Engineer: The target is a putative Se/S carrier protein-like domain-containing protein from Bacillota.

Target sequence: MADPMPVTDYYVLFFSHTSGMALYEFVRQRGIRVRISPAPRAATSCCGMSLLVEQRELEAVKACIEVSGIEIDKIVLLPRQIDPMRHKFC

Starting nanobody, numbered sequentially along the chain: QVQLVESGGGLVQVGGSLRLSCVVSGSVDDLYYMGWYRQAPGKRREMVADIVKNGPPNYAGSVKGRFTISRDNAKKTSYLQMNNVKPEDTGVYYCRLLNYGDYWGQGTQVTVSS

Structure prediction before any mutation:
């Protein structure tokens, strides 16, 4: 039986859409899977864009943030909020 | 204590090949970034190639198709194979490891001569 997935997700939050897209592309080029997601309502009033990061990818994403020097607001851990297949423009 | 030691630098003719090595000593786990950077005189240090976890190698546009990054996890070693070298490739080459800390080697000089 496979281990259950955690019911929580990590969200990388940004001050701007430009930074969010820059980091998204940076991690994609390096084979790291993340999803563009609406920022959780409880977490921010700035840009409505976030990157949804699964627990197993978190350390790789942190390494990419450090290496790229791309500014982020913060990383938050929240209960899974919505269907990740929903699409939204920031 | 994590230490990175580069080797393999030296003089190489235009169009030639050179292989750089970076040996990592100390306690290093799977959650790491390995990269090669270079700095030419009067220029900023720039990324040449890197690998995050078990993902694909990523290259700067100026070296894509000519350089290959690889690693041997058993030997805790990263390699940079430099083929068809150009004068612009001259500089000090640095190995970088990011895991729980951000570590750099001391650098190895590569000089491309005509």
């Amino acid at each position: 039986m496979a281990d259950p997935m955690p019911v929580t997700d990590y969200y990388v939050l940004f001050f701007s859409h430009t930074s969010g897209m820059a980091l998204y592309e940076f991690v994609r080029q390096r084979g790291i899977r993340v999803r563009i997601s609406p920022a959780p309502r409880a977490a921010t009033s700035c840009c409505g864009m976030s990157l949804l990061v699964e627990q197993r990818e978190l350390e790789a994403v942190k390494a990419c943030i450090e290496v790229s020097g791309i500014e982020i607001d913060k990383i938050v851990l929240l209960p899974r909020q919505i269907d990740p297949m929903r699409h939204k423009f920031c | 204590q994590v230490q990175l030691v580069e080797s393999g630098g030296g003089l190489v003719q235009v169009g030639g090949s050179l292989r750089l090595s970076c040996v990592v000593s100390g306690s290093v786990d799977d959650l790491y970034y390995m990269g090669w950077y270079r700095q030419a005189p009067g220029k900023r240090r720039e990324m040449v190639a890197d690998i995050v976890k078990n993902g694909p190698p990523n290259y700067a546009g100026s070296v894509k198709g000519r350089f290959t990054i690889s690693r041997d996890n058993a030997k805790k070693t990263s390699y940079l194979q430099m083929n068809n070298v150009k004068p612009e490739d001259t500089g000090v080459y640095y190995c970088r490891l990011l895991n729980y800390g951000d570590y750099w080697g001391q650098g190895t000089q590569v000089t491309v001569s005509s």

Analyst: The structures and outcomes here are all computed predictions, and none is a measurement.

Engineer: The first trial changes the binder's Asp102 to Asn. This CDR3 aspartate sits near the target's Glu66, which is also negative.

Analyst: It ranks about level with the starting design, which remains the working design. Asn102 only grazes Glu66, and the binder's Lys53 loses its salt bridge to the target's Glu57. That loss may offset any relief from removing the like charge.

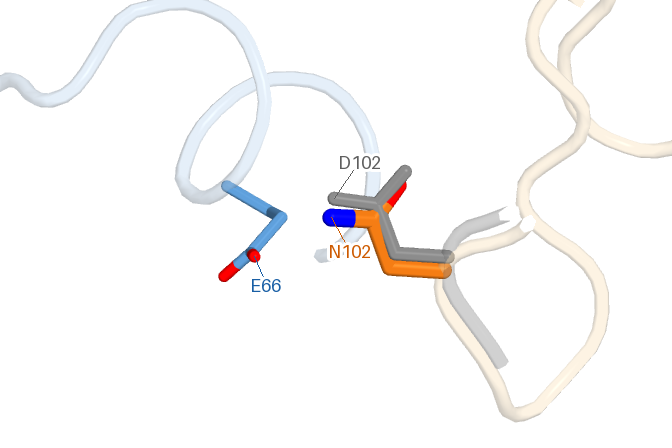
Asp102 to Asn beside the target's Glu66, with the old side chain gray, the new one orange and target residues blue. Only one of the repeated predictions is pictured each time, with dashes for its possible hydrogen bonds; only those that persist from model to model count as bonds in the text.

Engineer: What about Tyr33 to Val in CDR1? The tyrosine rests against the target's Val67.

Analyst: That scores far below the working design, and no reliable binding pose is predicted. Valine is probably too short to replace the ring's contact.

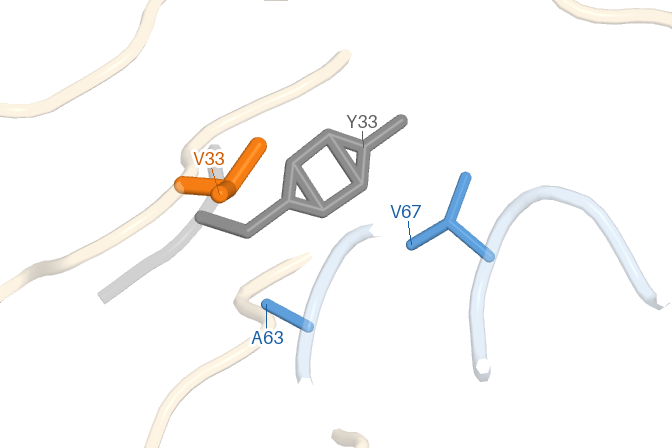
Tyr33 to Val, overlaid on the earlier pose, with the target's Ala63 and Val67.

Engineer: In CDR3, Arg96 just brushes the target's Val67. How does Arg96 to Leu fare?

Analyst: It ranks lower, with the binder's placement uncertain. So faint a contact doesn't explain the drop, though the arginine's charge or reach may matter.

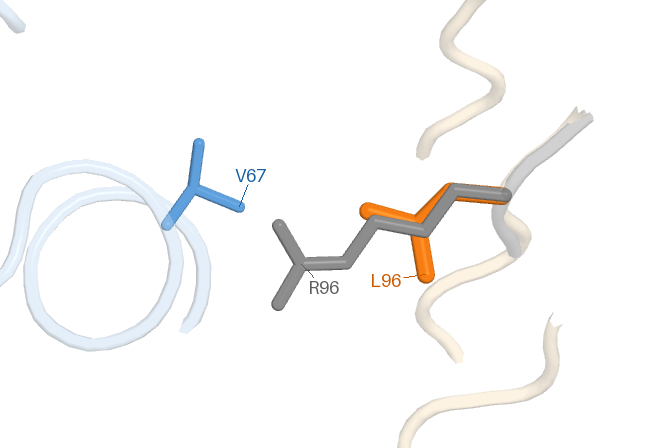
Arg96 to Leu, overlaid on the earlier pose, with the target's Val67.

Engineer: Next is Leu98 to Asp, also in CDR3. The leucine lies against the target's Ala63 and Glu66.

Analyst: The variant falls far below the working design and has no dependable pose. Aspartate likely gives up nonpolar packing on the helix while bringing a negative charge close to Glu66.

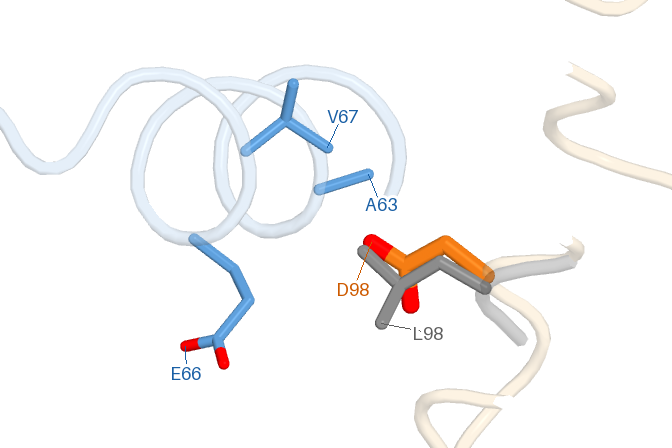
Leu98 to Asp, overlaid on the earlier pose, with the target's Ala63, Glu66 and Val67.

Engineer: And Gly55 to Ala in CDR2, where the glycine hardly meets the target's Arg30?

Analyst: It ranks much lower, and the prediction cannot place it with confidence. Glycine allows backbone angles that strain other residues, so even an added methyl group may disturb this turn.

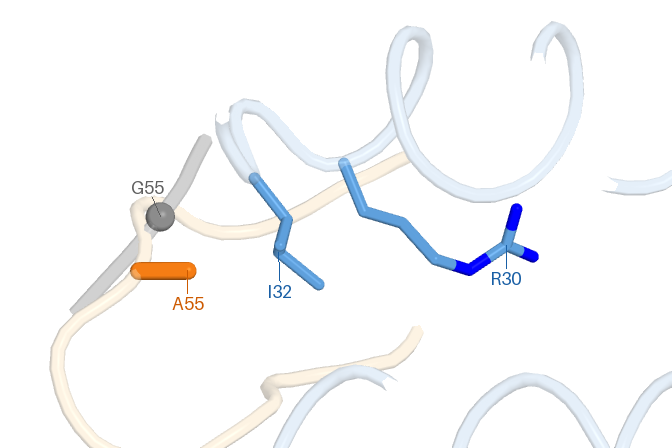
Gly55 to Ala near the target's Arg30 and Ile32.

Engineer: Suppose the change is Tyr33 to Phe, at the ring that leans on the target's Val67.

Analyst: Phenylalanine scores below the working design, though less severely than valine. Its pose is also uncertain. The ring seems to do part of the job, with the hydroxyl contributing in a way the contacts don't reveal.

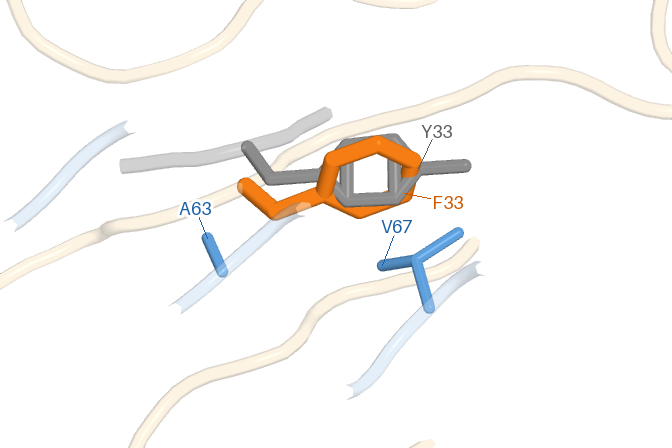
Tyr33 to Phe beside the target's Ala63 and Val67.

Engineer: What happens with Arg96 to Phe, given the arginine's faint contact with the target's Val67?

Analyst: The design ranks far lower, without a trustworthy pose. Like leucine, phenylalanine removes the charge, and its rigid ring may be harder to accommodate.

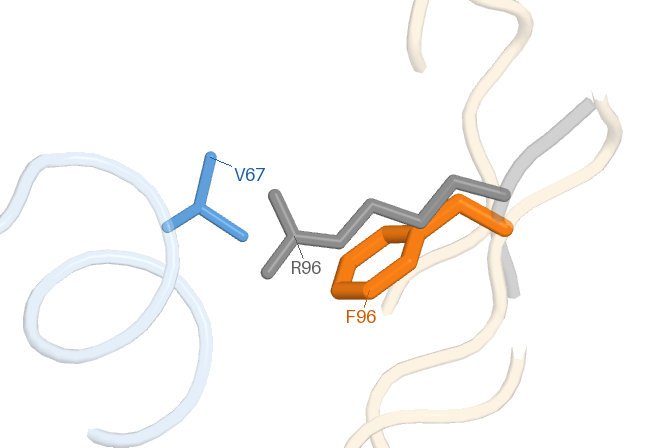
Arg96 to Phe near the target's Val67.

Engineer: Take Asp102 to Val, replacing the acid next to the target's Glu66.

Analyst: This one scores below the working design, and its docking is unresolved. Asparagine was tolerated, so losing the charge is an unlikely cause. The position may prefer a polar side chain or dislike branching next to the backbone.

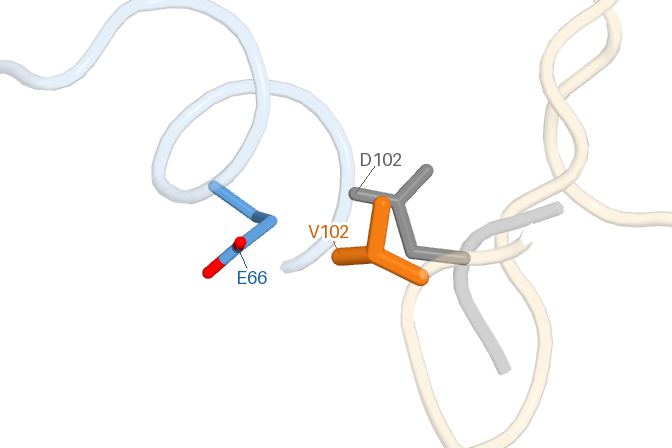
Asp102 to Val beside the target's Glu66.

Engineer: How about Arg96 to Trp, at that same glancing contact with the target's Val67?

Analyst: It lands far below the working design, with no convincing pose. Leucine, phenylalanine and tryptophan all rank lower, the aromatics most of all, suggesting that the site suits a flexible, charged chain better than hydrophobic bulk.

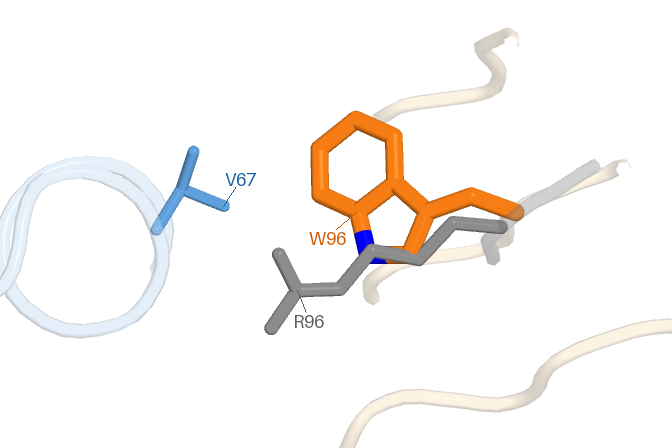
Arg96 to Trp, overlaid on the earlier pose, with the target's Val67.

Engineer: In CDR2, Val52 nestles among the target's Arg30, Ile32 and Ala60. What does Val52 to Tyr do?

Analyst: It ranks much lower, and no clear binding arrangement emerges. The valine is already surrounded, so a large ring probably has nowhere to go.

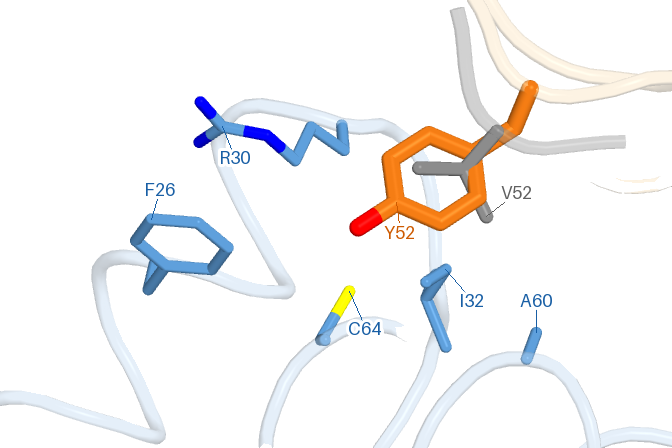
Val52 to Tyr, overlaid on the earlier pose, with the target's Phe26, Arg30, Ile32, Ala60 and Cys64.

Engineer: And Val52 to Leu, against the same three target residues?

Analyst: Leucine also scores far below the working design, with an unreliable pose. It stays hydrophobic and adds just one carbon, so the requirement appears to be valine's compact shape.

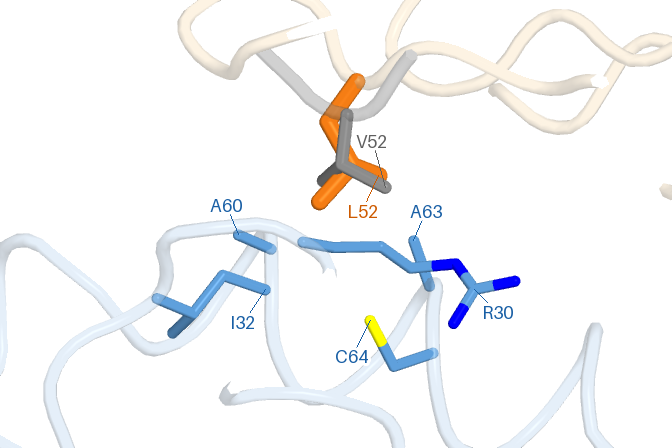
Val52 to Leu among the target's Arg30, Ile32, Ala60, Ala63 and Cys64.

Engineer: Asp50 in CDR2 forms a salt bridge with the target's Arg30. What comes of Asp50 to Gly?

Analyst: The ranking is far lower, and the binder has no well-defined placement. Glycine cannot pair with the arginine, so the change probably removes an anchor, and it may loosen the binder's strand too.

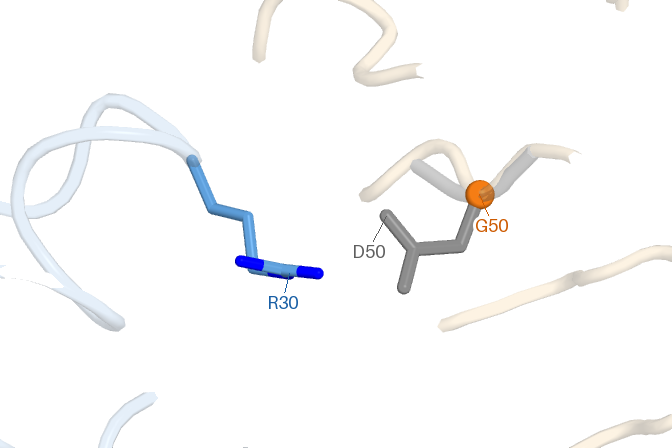
Asp50 to Gly, overlaid on the earlier pose, with the target's Arg30.

Engineer: Consider Tyr33 to Asn, again where the ring meets the target's Val67.

Analyst: That ranks far lower, with no credible pose. A small polar residue does as poorly as a small nonpolar one, which points to the aromatic ring as tyrosine's main contribution.

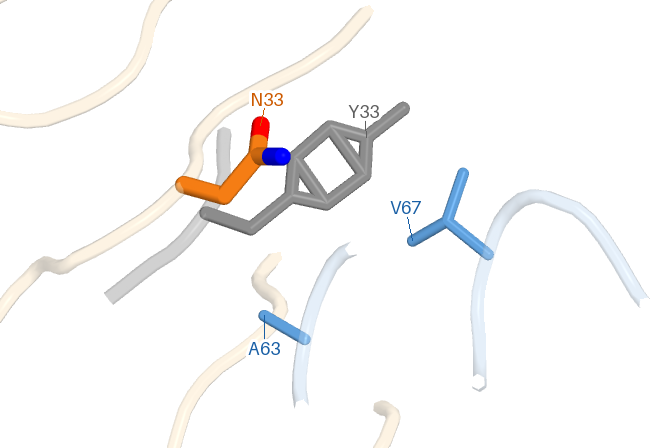
Tyr33 to Asn, overlaid on the earlier pose, with the target's Ala63 and Val67.

Engineer: Pro56 in CDR2 sits against the target's Arg30 and Gly31. How does Pro56 to Leu turn out?

Analyst: It scores above the starting design and becomes the working design. Leu56 keeps the Gly31 contact and forms a backbone-to-backbone hydrogen bond with Arg30. Proline has no backbone NH and restricts the chain, so replacing it plausibly allows this pairing. The gain comes even though the binder's Lys53 loses its hydrogen bond to the target's Arg56 backbone, its salt bridge to Glu57 and its contact with Ala60.

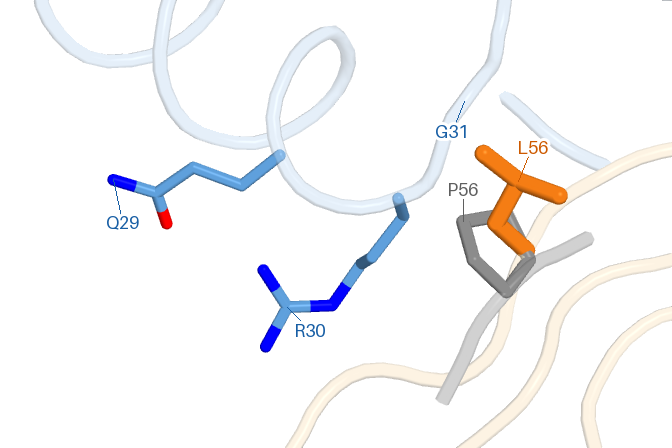
Pro56 to Leu beside the target's Gln29, Arg30 and Gly31.

Engineer: Now the change is Tyr32 to Ile in CDR1. This tyrosine presses against the target's Glu59.

Analyst: It ranks higher than the working design and is carried forward along with Leu56. The binder's Ile32 still touches Glu59, while its Lys53 gains a salt bridge to that glutamate and its Val52 picks up contact with the target's Ala60. The smaller side chain may let the loops settle closer, outweighing a new like-charge approach between the binder's Asp30 and Glu59.

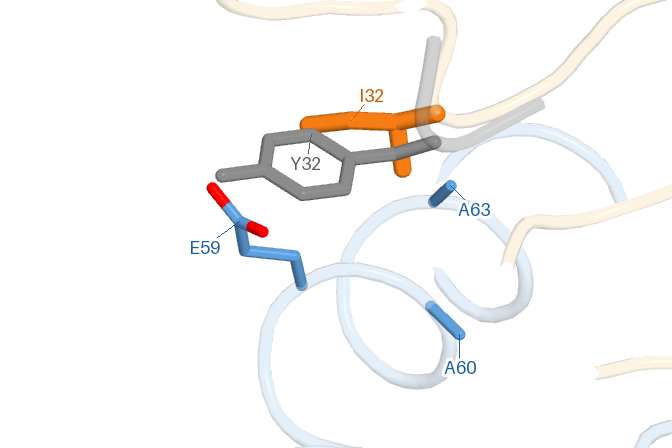
Tyr32 to Ile beside the target's Glu59, Ala60 and Ala63.

Engineer: What about Leu98 to Val, where the leucine contacts the target's Ala63 and Glu66?

Analyst: Valine scores above the working design, so it joins Leu56 and Ile32. It retains both contacts and adds the target's Val67. The binder's Arg96 now packs against Val67, its Asp102 against Glu66 and its Asp50 against the target's Arg30. A shorter side chain that stays nonpolar, unlike aspartate, seems to permit a snugger fit along the helix.

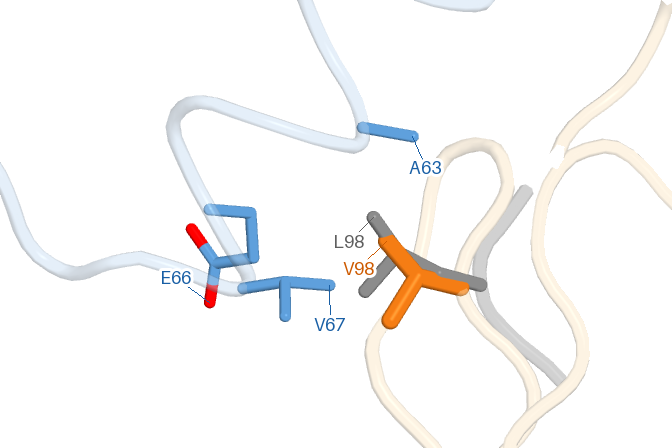
Leu98 to Val beside the target's Ala63, Glu66 and Val67.

Engineer: With those changes in place, how does Tyr33 to Val fare? The tyrosine still rests on the target's Val67.

Analyst: Once more it ranks far lower, and the pose is in doubt. The new packing around Val67 apparently cannot stand in for the ring.

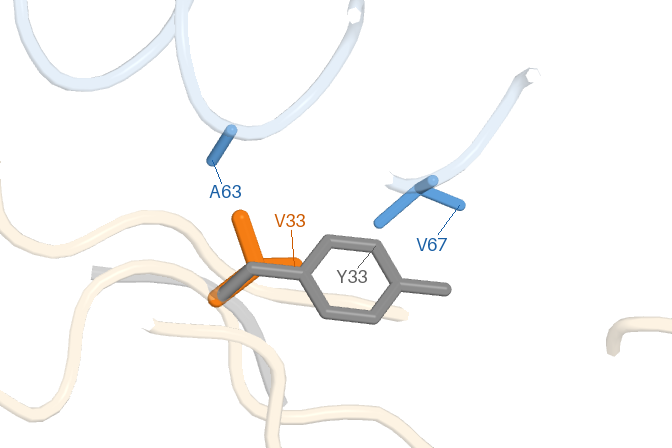
Tyr33 to Val with the target's Ala63 and Val67.

Engineer: Asn58 in CDR2 lies alongside the target's Arg30. What is the effect of Asn58 to Gln?

Analyst: It scores below the working design. Gln58 touches the target's Gln29 as well as Arg30, but the binder's Asp50 loses its packing against that arginine. The longer side chain may unsettle the fit around Arg30, costing more than the added contact returns.

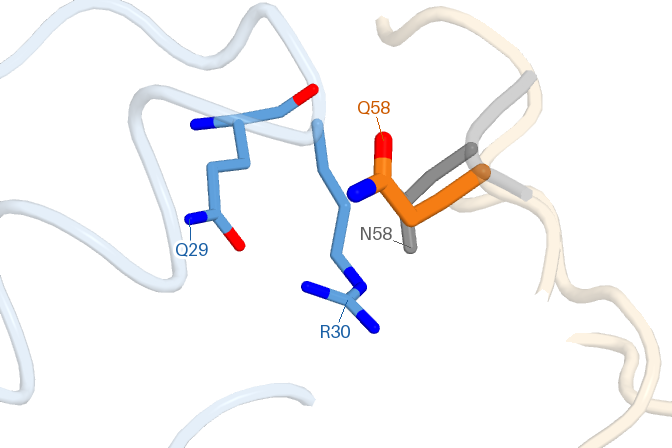
Asn58 to Gln beside the target's Gln29 and Arg30.

Engineer: And Asn54 to Ser in CDR2? The asparagine hydrogen-bonds to the backbone of the target's Arg56.

Analyst: The result ranks much lower, with no secure pose. Serine can form hydrogen bonds too, but it may be too short to make this one.

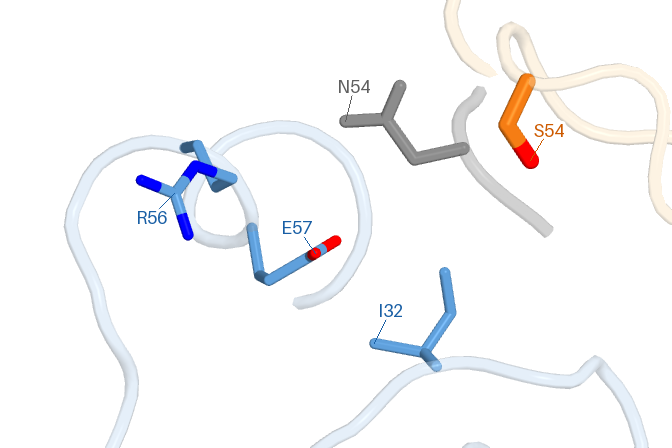
Asn54 to Ser, overlaid on the earlier pose, with the target's Ile32, Arg56 and Glu57.

Engineer: Which design is best overall?

Analyst: The one combining Pro56 to Leu, Tyr32 to Ile and Leu98 to Val. It ranks far higher than the start, and its interface is predicted with confidence.

Final sequence: QVQLVESGGGLVQVGGSLRLSCVVSGSVDDLIYMGWYRQAPGKRREMVADIVKNGLPNYAGSVKGRFTISRDNAKKTSYLQMNNVKPEDTGVYYCRLVNYGDYWGQGTQVTVSS

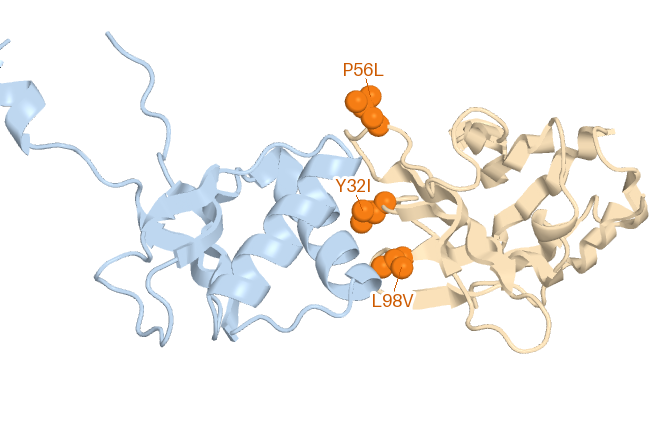
The final complex, with the target pale blue, the binder pale orange and side chains that differ from the start as orange spheres.

Engineer: So what does this target want from a binder?

Analyst: The predictions favor a close fit to a mostly helical surface, with polar anchors around it. On the binder, that means an aromatic ring at position 33, preferably tyrosine, against the target's Val67. It also means compact nonpolar side chains: Val52 against the target's Ile32, Ala60 and Cys64, and Val98 against its Ala63, Glu66 and Val67.

Around the target's Arg30, they favor the binder's Asp50 for a salt bridge, Asn58 for packing and Leu56 for a backbone hydrogen bond. The binder's Asn54 holds the backbone of the target's Arg56. The target's Glu59 meets the binder's Ile32, pairs with its Lys53 and hydrogen-bonds to its Tyr100, though those last two positions were never varied.

On the binder, the predictions argue against enlarging Val52 or Asn58, shrinking Tyr33 or Asn54, removing Asp50's acid, or putting an acid at position 98. They also favor keeping Gly55 and avoiding hydrophobic replacements for Arg96 and Asp102, so even residues that start with little contact can matter to predicted binding.